Mutating a nanobody against a response regulator

The target was a Hyphomicrobiales response regulator, from a family that pairs a CheY-like receiver domain with a winged-helix DNA-binding domain; the sequence may cover just one domain.

Target sequence: MNTMPLNGLHVLVLEDEFLIAMDVEDLCREQGAASVSIVRNFNDLRAFADVRIDAAVLDVMLSGTPTFDFAKELREQNVPFVFATGHADDAQMFSEFSGVEVVGKPFAGPDLIRALEAAIASSRDIRLHSSP

The binder was a nanobody, whose starting sequence was: QVQLVESGGGLVQAGDSLTLSCAASGRIDSNYIAGWFRQHPGKEREFVASINLGSGSIYYADSVKGRFTISRDDVKNMVYLQMNSLKPEDTAVYYCAARRRRSSTGDDQPYIYWGQGTQVTVSS

Predicted structure:
């Protein structure tokens, strides 16, 4: 018996198109997420400073601002994340993010969920092999 | 197939209230997300409000929070946008939209159904 991949998790979605963000919310809740927080710009992200973030879905651009610096912060904190973007085929764009899941828009629901599962599994493996 | 028809638009004064209605010819049920968008002259269509008909989650654009309320009537297959404290900058063509929720087992992107729009004009 498999536990839902997002069971009990608090998911952050950085996406400025609300209908796409709602799709991601539905997919995450369908897989057990306890909460989904949708952020359209980095000013709103400051309002979520005290929100628990267990996993994230990031577009590469959030209202004209790249999300790569935030992605680096998530990586430093061992928070799993995926990119969901229309730029998925641009290998140079993701050169600093080797091994990070990138899902192309338009995406199918199973593809997004599989990418999140992979990101979460990779984060757990890092924690298991890390000192202490 | 779903067809969406907006109604309730018109000319009003700043500070007035207006309720837009969206009638669906096909069934929109708990598997849908419904919403309202608007288009100002010469600009791209922008998000106004959405309601997830399954979970009940509601979102508003910052420019309308506290003034607009989205709601639904499942029996009548209707979605509403109550617009209070209208401003001249709310002048736009308002579009109802609906789409099926994406599923973790689905293999295609859901089609977005759009209405033809209803004009709202707010004079100062």
């Amino acid at each position: 018996m498999n536990t839902m991949p997002l069971n009990g998790l608090h998911v952050l979605v950085l996406e400025d198109e609300f209908l796409i963000a709602m799709d991601v919310e539905d997919l995450c809740r369908e897989q057990g997420a306890a909460s989904v927080s949708i952020v359209r710009n980095f000013n709103d992200l400051r309002a979520f400073a005290d929100v628990r973030i267990d996993a994230a879905v990031l577009d590469v651009m959030l209202s004209g601002t790249p999300t790569f610096d935030f992605a680096k912060e998530l990586r430093e904190q061992n928070v799993p994340f995926v990119f969901a973007t229309g730029h998925a085929d641009d290998a140079q764009m993701f050169s600093e993010f080797s091994g990070v899941e990138v899902v192309g828009k338009p995406f199918a629901g199973p593809d997004l969920i599989r990418a999140l599962e992979a990101a979460i599994a990779s984060s757990r493996d890092i924690r298991l092999h890390s000192s202490p | 197939q779903v067809q969406l028809v907006e109604s309730g638009g018109g000319l009003v004064q700043a500070g007035d209230s207006l309720t837009l209605s969206c009638a669906a010819s096909g069934r929109i049920d708990s598997n849908y997300i419904a919403g309202w968008f608007r288009q100002h002259p010469g600009k791209e269509r922008e998000f106004v409000a959405s309601i997830n008909l399954g979970s009940g989650s509601i979102y508003y654009a910052d420019s309308v929070k506290g003034r607009f309320t989205i709601s639904r009537d499942d029996v009548k297959n209707m979605v509403y946008l109550q617009m209070n404290s209208l401003k001249p900058e709310d002048t736009a063509v308002y579009y109802c939209a609906a789409r099926r929720r994406r599923s973790s087992t689905g293999d295609d992107q859901p089609y977005i159904y759009w209405g033809q729009g209803t004009q709202v004009t707010v004079s100062s």

The site comprised the target's stretch from Glu17 to Gln31, mostly helical and rich in acidic and hydrophobic residues, the nearby Ile38 and Arg40, and a loop and helix between Pro106 and Ile113.

All structures and binding outcomes here were predicted by a model, and none was measured experimentally. Numbering runs sequentially along each chain, without an antibody scheme. Mutated residues belong to the binder, and their partners to the target. Each mutant was compared with the reference, the best design up to that point. The first reference was the starting nanobody, which the model could not place confidently.

1. We began with p.Ser57Tyr + p.Tyr59Leu + p.Arg102Tyr + p.Ser104Gly, spanning CDR2 and CDR3, where the old residues had no reliable contacts. This mutant ranked worse. Its placement was also uncertain, so no contact could explain the result.

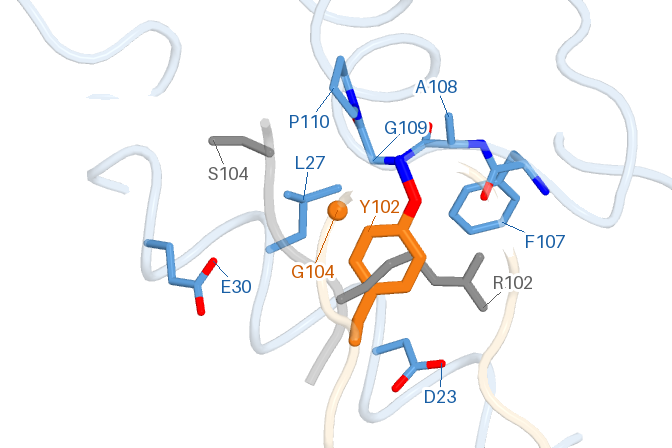
The binder's p.Arg102Tyr and p.Ser104Gly are shown with the target's Asp23, Leu27 and Glu30, with old side chains gray, new ones orange and target residues blue. Each close-up shows one of several predicted models, with close polar atoms joined by dashes; the description keeps to bonds found in a majority of the models.

2. In p.Ser57Val + p.Arg101Tyr, a small polar CDR2 residue and a basic CDR3 residue, neither with a known partner, became more hydrophobic. The calculation disfavored the pair. Again there was no dependable pose to interpret.

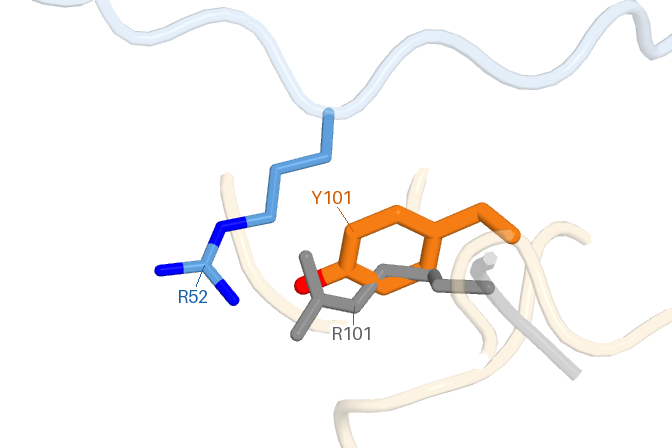
Here p.Arg101Tyr appears with the target's Arg52, the old binder laid onto the new pose.

3. Next, p.Arg102Ala + p.Asp107Arg removed one CDR3 charge and reversed another, both without established contacts. The mutant ranked better and became the reference. An interface now emerged: the backbone of Ala102 hydrogen-bonded to the target's Asp23, and Arg107 formed a salt bridge with its Asp111, though close to the like-charged Arg114. Replacing an acid with a base plausibly suited that spot.

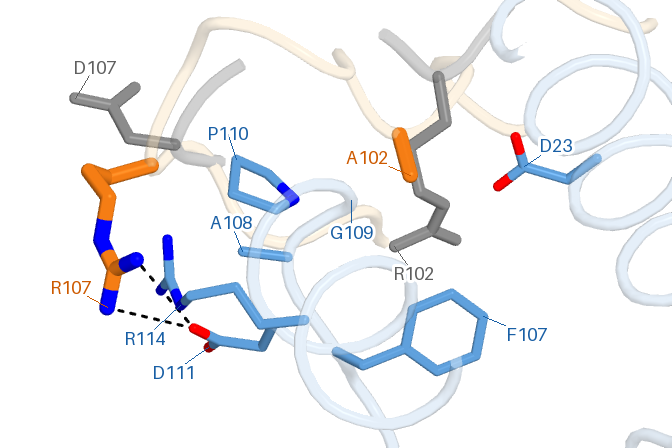
The mutations p.Arg102Ala and p.Asp107Arg are drawn with the target's Asp23, Asp111 and Arg114.

4. With p.Ala98Val + p.Arg99Ser we stayed in CDR3. Ala98 had no steady partner, while Arg99 lay against the target's Leu19, Ile20 and Asp23 and paired with that aspartate's charge. The mutant was strongly disfavored. It could no longer be placed reliably, perhaps because serine was too short to cover this patch.

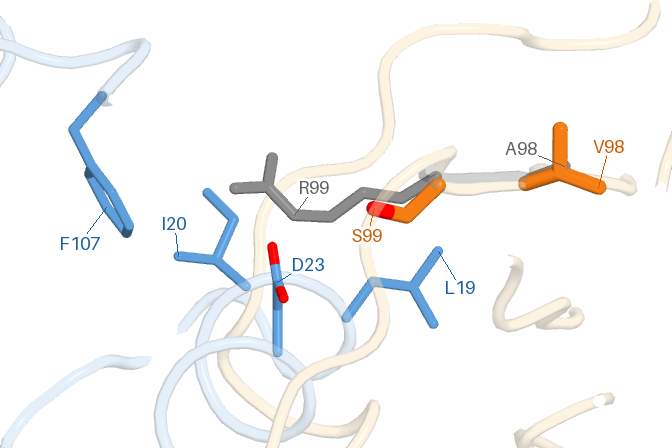
Laid onto the earlier pose, p.Arg99Ser and p.Ala98Val are seen with the target's Leu19, Ile20 and Asp23.

5. The mutant p.Ser57Arg + p.Gly106Ser + p.Asp108Glu altered residues at the margins: Ser57 grazed the target's Met22, Gly106 its Ala108 and Pro110, and Asp108 its Ala108. The change was predicted to stabilize the complex, and all three mutations were kept. Arg57 made a salt bridge with Glu25 and rested against Arg29 despite their shared charge. Ser106 stayed marginal and Glu108 had no steady partner, making the new bridge the likeliest contributor.

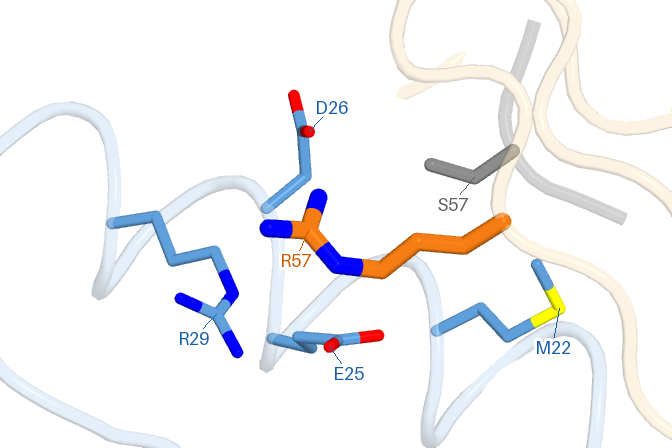
This view shows p.Ser57Arg with the target's Met22, Glu25, Asp26 and Arg29.

6. Then came p.Asn52Ile + p.Tyr59Thr + p.Arg99Phe + p.Pro110Arg. Asn52 hydrogen-bonded to the target's Asp26, and Tyr59 to Glu25 while covering Phe18, Met22 and Ile38. Arg99 occupied the Leu19 patch, and Pro110 brushed Asp23 and Phe107. The mutant ranked far worse, with no trustworthy pose. Removing several polar anchors together may have been too much.

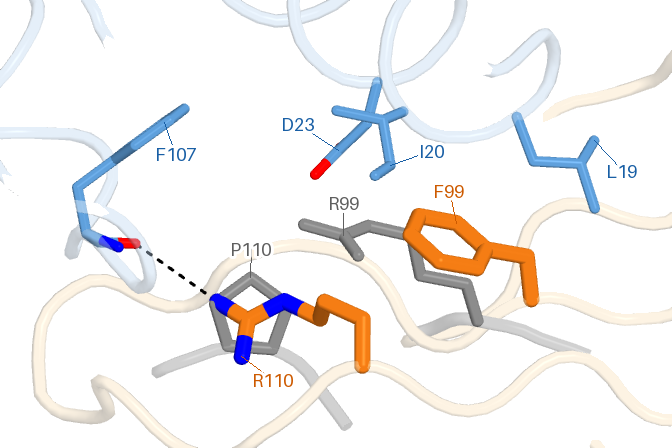
The mutations p.Arg99Phe and p.Pro110Arg appear with the target's Leu19, Ile20, Asp23 and Phe107.

7. In p.Ser50Val + p.Ser55Gln + p.Pro110Tyr, Ser50 had rested on the target's Met22, Ser55 had skimmed Asp26, and Pro110 had made only glancing contacts. The result was far inferior by the score. Yet Val50 kept Met22, Gln55 remained peripheral, and Tyr110 packed against Pro106 and Phe107, hydrogen-bonding to the latter's backbone. Other contacts shifted both ways, offering no clear explanation.

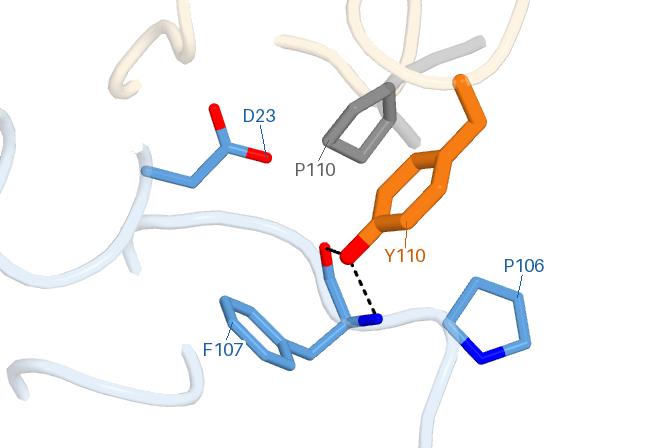
Here p.Pro110Tyr is drawn with the target's Asp23, Pro106 and Phe107.

8. For p.Tyr59Arg + p.Ser103Ala, the tyrosine was the one covering the target's Phe18, Met22 and Ile38 and bonding to Glu25; the serine lightly met Leu27, Gly109 and Pro110. This pair was expected to reduce affinity greatly. Arg59 bridged to Glu25 and Asp26 but left Phe18 and Ile38, and Ala103 stayed marginal. Asp26 also gained the binder's Arg57 while losing its Arg101. Extra salt bridges apparently could not replace the ring's packing.

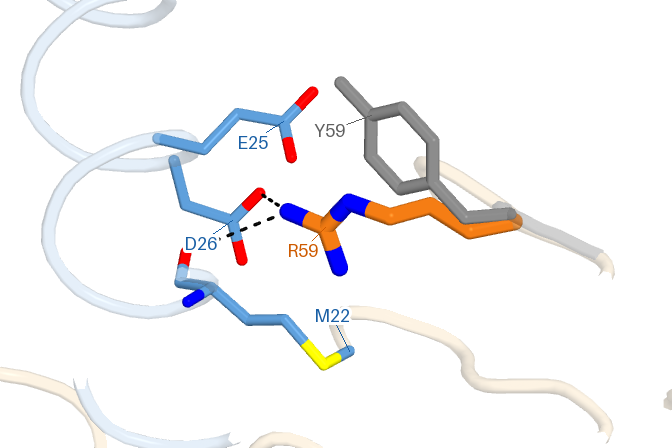
With the old binder laid onto the new pose, p.Tyr59Arg is shown beside the target's Met22, Glu25 and Asp26.

9. We turned to p.Ala34Leu + p.Gln109Val. Ala34, in CDR1, just reached the target's Leu19; Gln109, in CDR3, lay against Pro106 and hydrogen-bonded to its backbone. The calculation heavily disfavored this mutant and gave no reliable placement. Leucine may have crowded position 34, or valine may have been too short at 109.

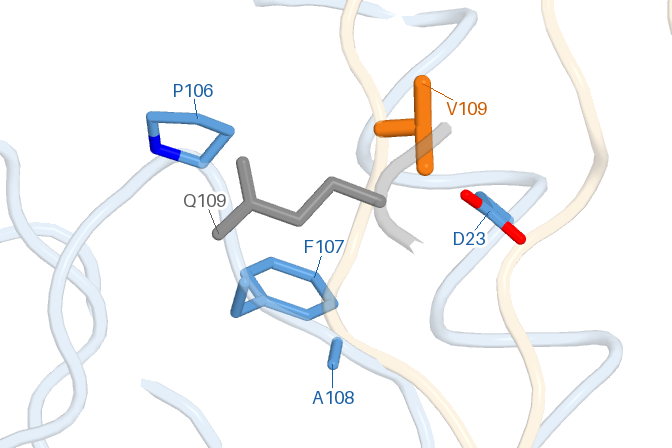
Laid onto the earlier pose, p.Gln109Val appears with the target's Pro106, Phe107 and Ala108.

10. The pair p.Ser104Asn + p.Arg107Pro replaced a serine loosely bordering the target's Leu27, Glu30, Gln31 and Pro110, and the arginine bridging to Asp111. A large destabilization of the complex was predicted. Asn104 found no steady partner, and Pro107 merely grazed Ala108. The lost bridge was a likely cause, although proline could also have distorted CDR3.

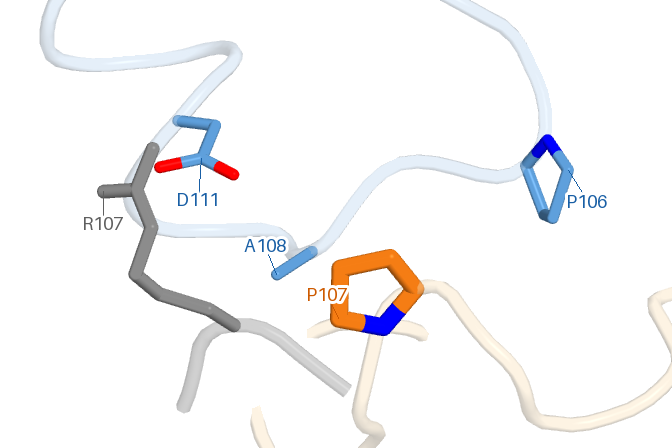
The mutation p.Arg107Pro is shown with the target's Pro106, Ala108 and Asp111, the old binder laid onto the new pose.

11. In p.Arg99Leu + p.Gln109Leu, leucines replaced the arginine bridging to the target's Asp23 and the glutamine bonded to its Pro106 backbone. The calculation favored this mutant, our next reference. Leu99 still covered Leu19, Ile20 and Asp23, while Leu109 spread across Pro106, Phe107 and Ala108. Both polar bonds were thus dispensable here, suggesting that these largely hydrophobic patches chiefly rewarded close packing.

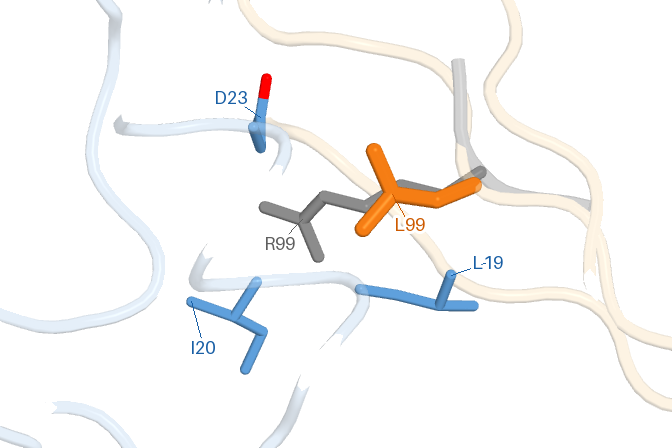
This close-up shows p.Arg99Leu with the target's Leu19, Ile20 and Asp23.

12. Next was p.Arg57Glu + p.Tyr59Trp + p.Arg107Lys. Arg57 and Tyr59 both engaged the target's Glu25, and Arg107 lay on Ala108 while bridging to Asp111. The mutant was inferior by the score. Lys107 preserved its bridge, but Glu57 faced the like-charged Glu25, and Trp59 packed only against Met22. The binder's Ala102 also slipped off Leu27. Losing both bonds to Glu25 probably mattered.

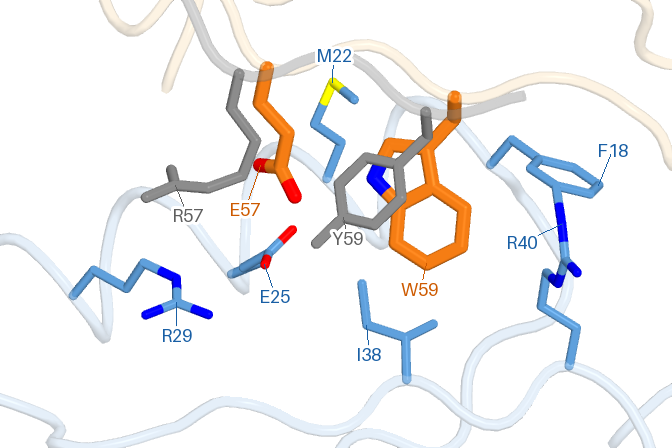
Here p.Tyr59Trp and p.Arg57Glu appear with the target's Phe18, Met22, Glu25 and Arg29.

13. With p.Ile33Phe + p.Tyr59Phe, we enlarged a CDR1 residue resting on the target's Met22 and Asp23, and removed the hydroxyl that bonded to Glu25. This ranked much worse. Phe59 kept Phe18 and Met22 but lost Glu25. Phe33 additionally reached Asp26, while the binder's Leu99 left Asp23. The missing hydroxyl, crowding at position 33, or both could have been responsible.

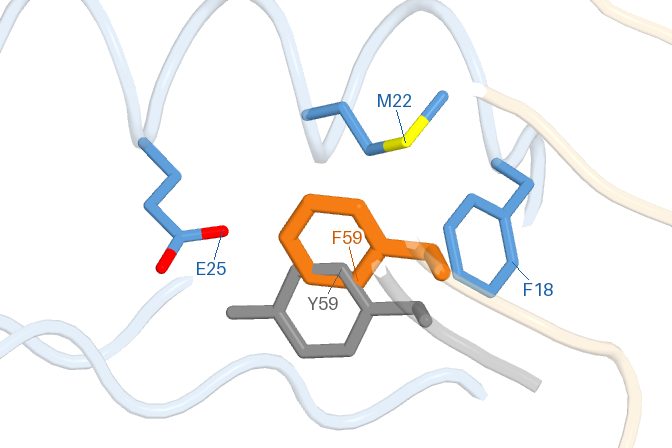
The mutation p.Tyr59Phe is drawn with the target's Phe18, Met22 and Glu25.

14. The mutant p.Arg57His + p.Leu99Val + p.Ser104Tyr + p.Arg107Ser changed the arginines bridging to the target's Glu25 and Asp111, the leucine on its Leu19 patch, and a peripheral serine. Affinity was expected to fall sharply. Tyr104 gained packing on Gln31, Pro110 and Ile113, but His57, Val99 and Ser107 hardly reached the target. New contact at the rim seemingly could not offset those losses.

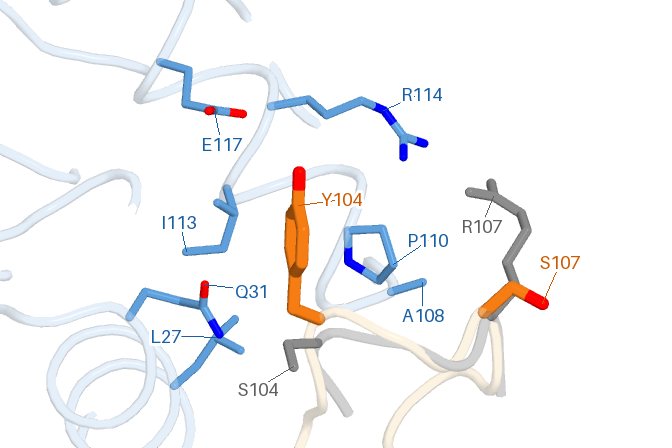
This view shows p.Ser104Tyr and p.Arg107Ser with the target's Gln31, Ala108, Pro110 and Ile113.

15. In p.Ala34Val + p.Gly54Arg + p.Tyr111Ser + p.Ile112Tyr, only Ile112 had a steady partner beforehand, the target's Leu19. The combination was expected to enhance affinity and became the reference. Arg54, in CDR2, formed salt bridges with Asp26 and Glu30. Tyr112, in CDR3, covered Glu17, Leu19 and Ile20 and hydrogen-bonded to Glu17. Val34 and Ser111 made no steady contact, so the gain probably came from Arg54, Tyr112 or both.

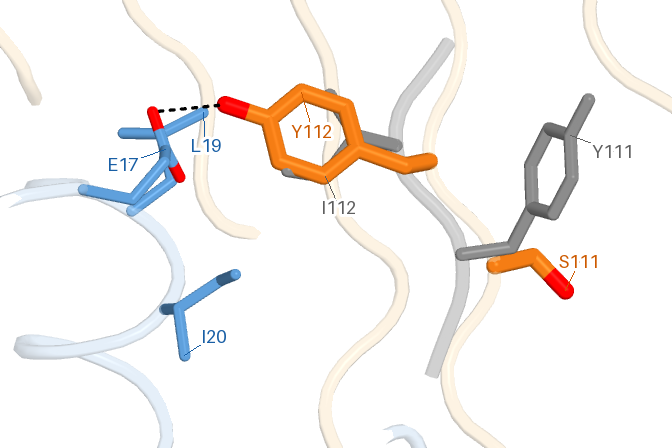
The mutations p.Ile112Tyr and p.Tyr111Ser appear with the target's Glu17, Leu19 and Ile20.

16. Then p.Arg54Lys + p.Leu99Gly + p.Leu109Asn + p.Tyr112Phe altered the binder's contacts with, respectively, the target's Asp26 and Glu30, Leu19 and Asp23, Pro106 to Ala108, and Glu17 to Ile20. The mutant ranked far worse, and its pose became uncertain. Stripping away both leucines plausibly undermined the hydrophobic center, though the conservative swaps could have contributed.

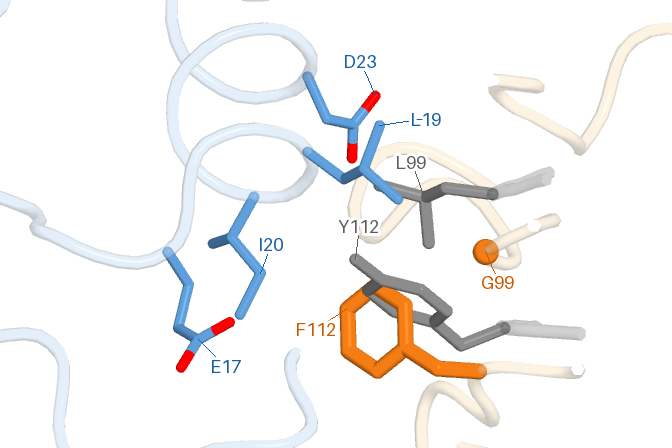
Here p.Tyr112Phe and p.Leu99Gly are drawn with the target's Glu17, Leu19, Ile20 and Asp23.

17. For p.Ser106Ile + p.Tyr112Trp, the serine had skimmed the target's Ala108 to Pro110, and the tyrosine had bonded to Glu17. The complex was predicted to be destabilized. Ile106 remained marginal; Trp112 kept the packing but lost the hydrogen bond. The binder's Phe47 gained contact with Leu19, while its Tyr59 stopped packing on Glu25. The tyrosine's hydroxyl may have been worth more than a larger ring.

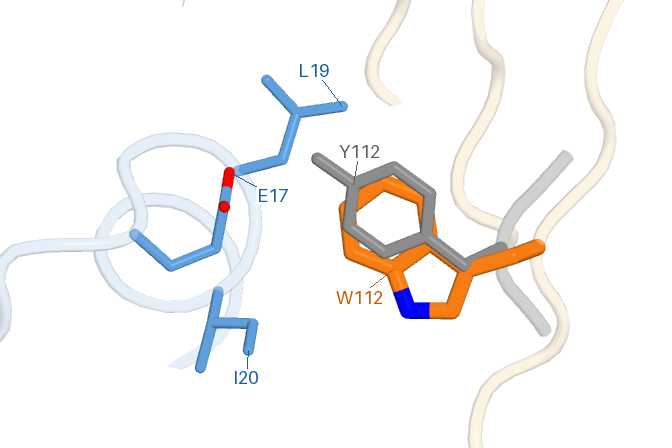
This close-up shows p.Tyr112Trp with the target's Glu17, Leu19 and Ile20.

18. In p.Arg54Met + p.Tyr59Leu + p.Arg107Gly + p.Tyr112Phe, each old residue had bonded to target acids: Asp26 and Glu30, Glu25, Asp111, and Glu17, respectively. The calculation strongly disfavored the mutant. Met54, Leu59 and Phe112 retained some packing and Gly107 only brushed Ala108, but all those bonds vanished. Hydrophobic contact alone appeared insufficient on so acidic a surface.

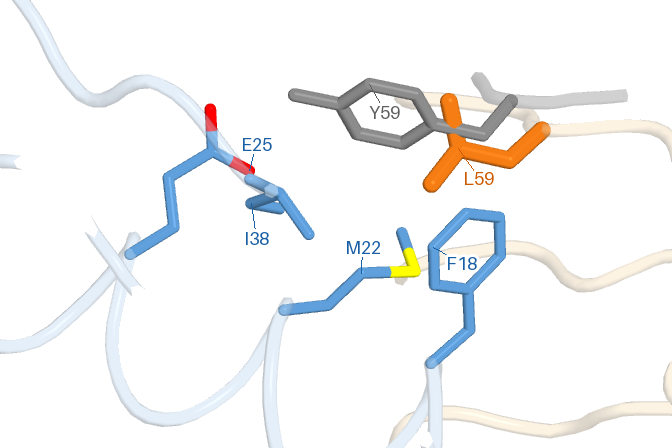
The mutation p.Tyr59Leu is shown with the target's Phe18, Met22, Glu25 and Ile38.

The best design was mutant 15, which also carried the mutations of mutants 3, 5 and 11. It ranked far better than the start, and its interface was predicted with confidence.

Final sequence: QVQLVESGGGLVQAGDSLTLSCAASGRIDSNYIVGWFRQHPGKEREFVASINLRSGRIYYADSVKGRFTISRDDVKNMVYLQMNSLKPEDTAVYYCAALRRASSTSRELPSYYWGQGTQVTVSS

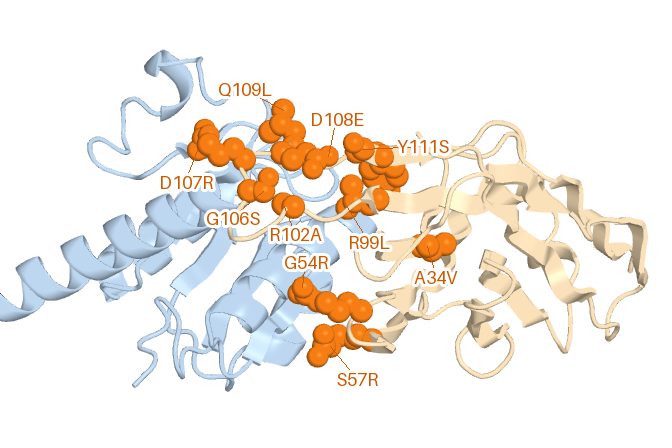
The whole final complex is shown with the target pale blue, the binder pale orange, and side chains that differ from the start as orange spheres.

What did this target want? Every mutant combined several mutations, so individual preferences remain inferences. The predictions favored a hydrophobic center, with the binder's Leu99 on the target's Leu19 and Leu109 on its Pro106 to Ala108. The binder's Ile33 and Ser50 lay on Met22, and its framework Phe37 and Phe47 met Leu19 and Phe18.

Around that center, the predictions favored partners for the target's acids: the binder's Arg54 and Arg101 for Asp26 and Glu30, Arg57 for Glu25, and Arg107 for Asp111, with Asn52 bonding to Asp26 and the Ala102 backbone to Asp23. Tyrosines at binder positions 59 and 112 served both needs, covering hydrophobic residues while bonding to Glu25 and Glu17.

On these predictions, a binder should avoid short side chains at 99 and 109, an acid at 57, loss of the positive charge at 107, and replacement of either tyrosine. Added contacts at the rim did not rescue mutants that gave up these anchors.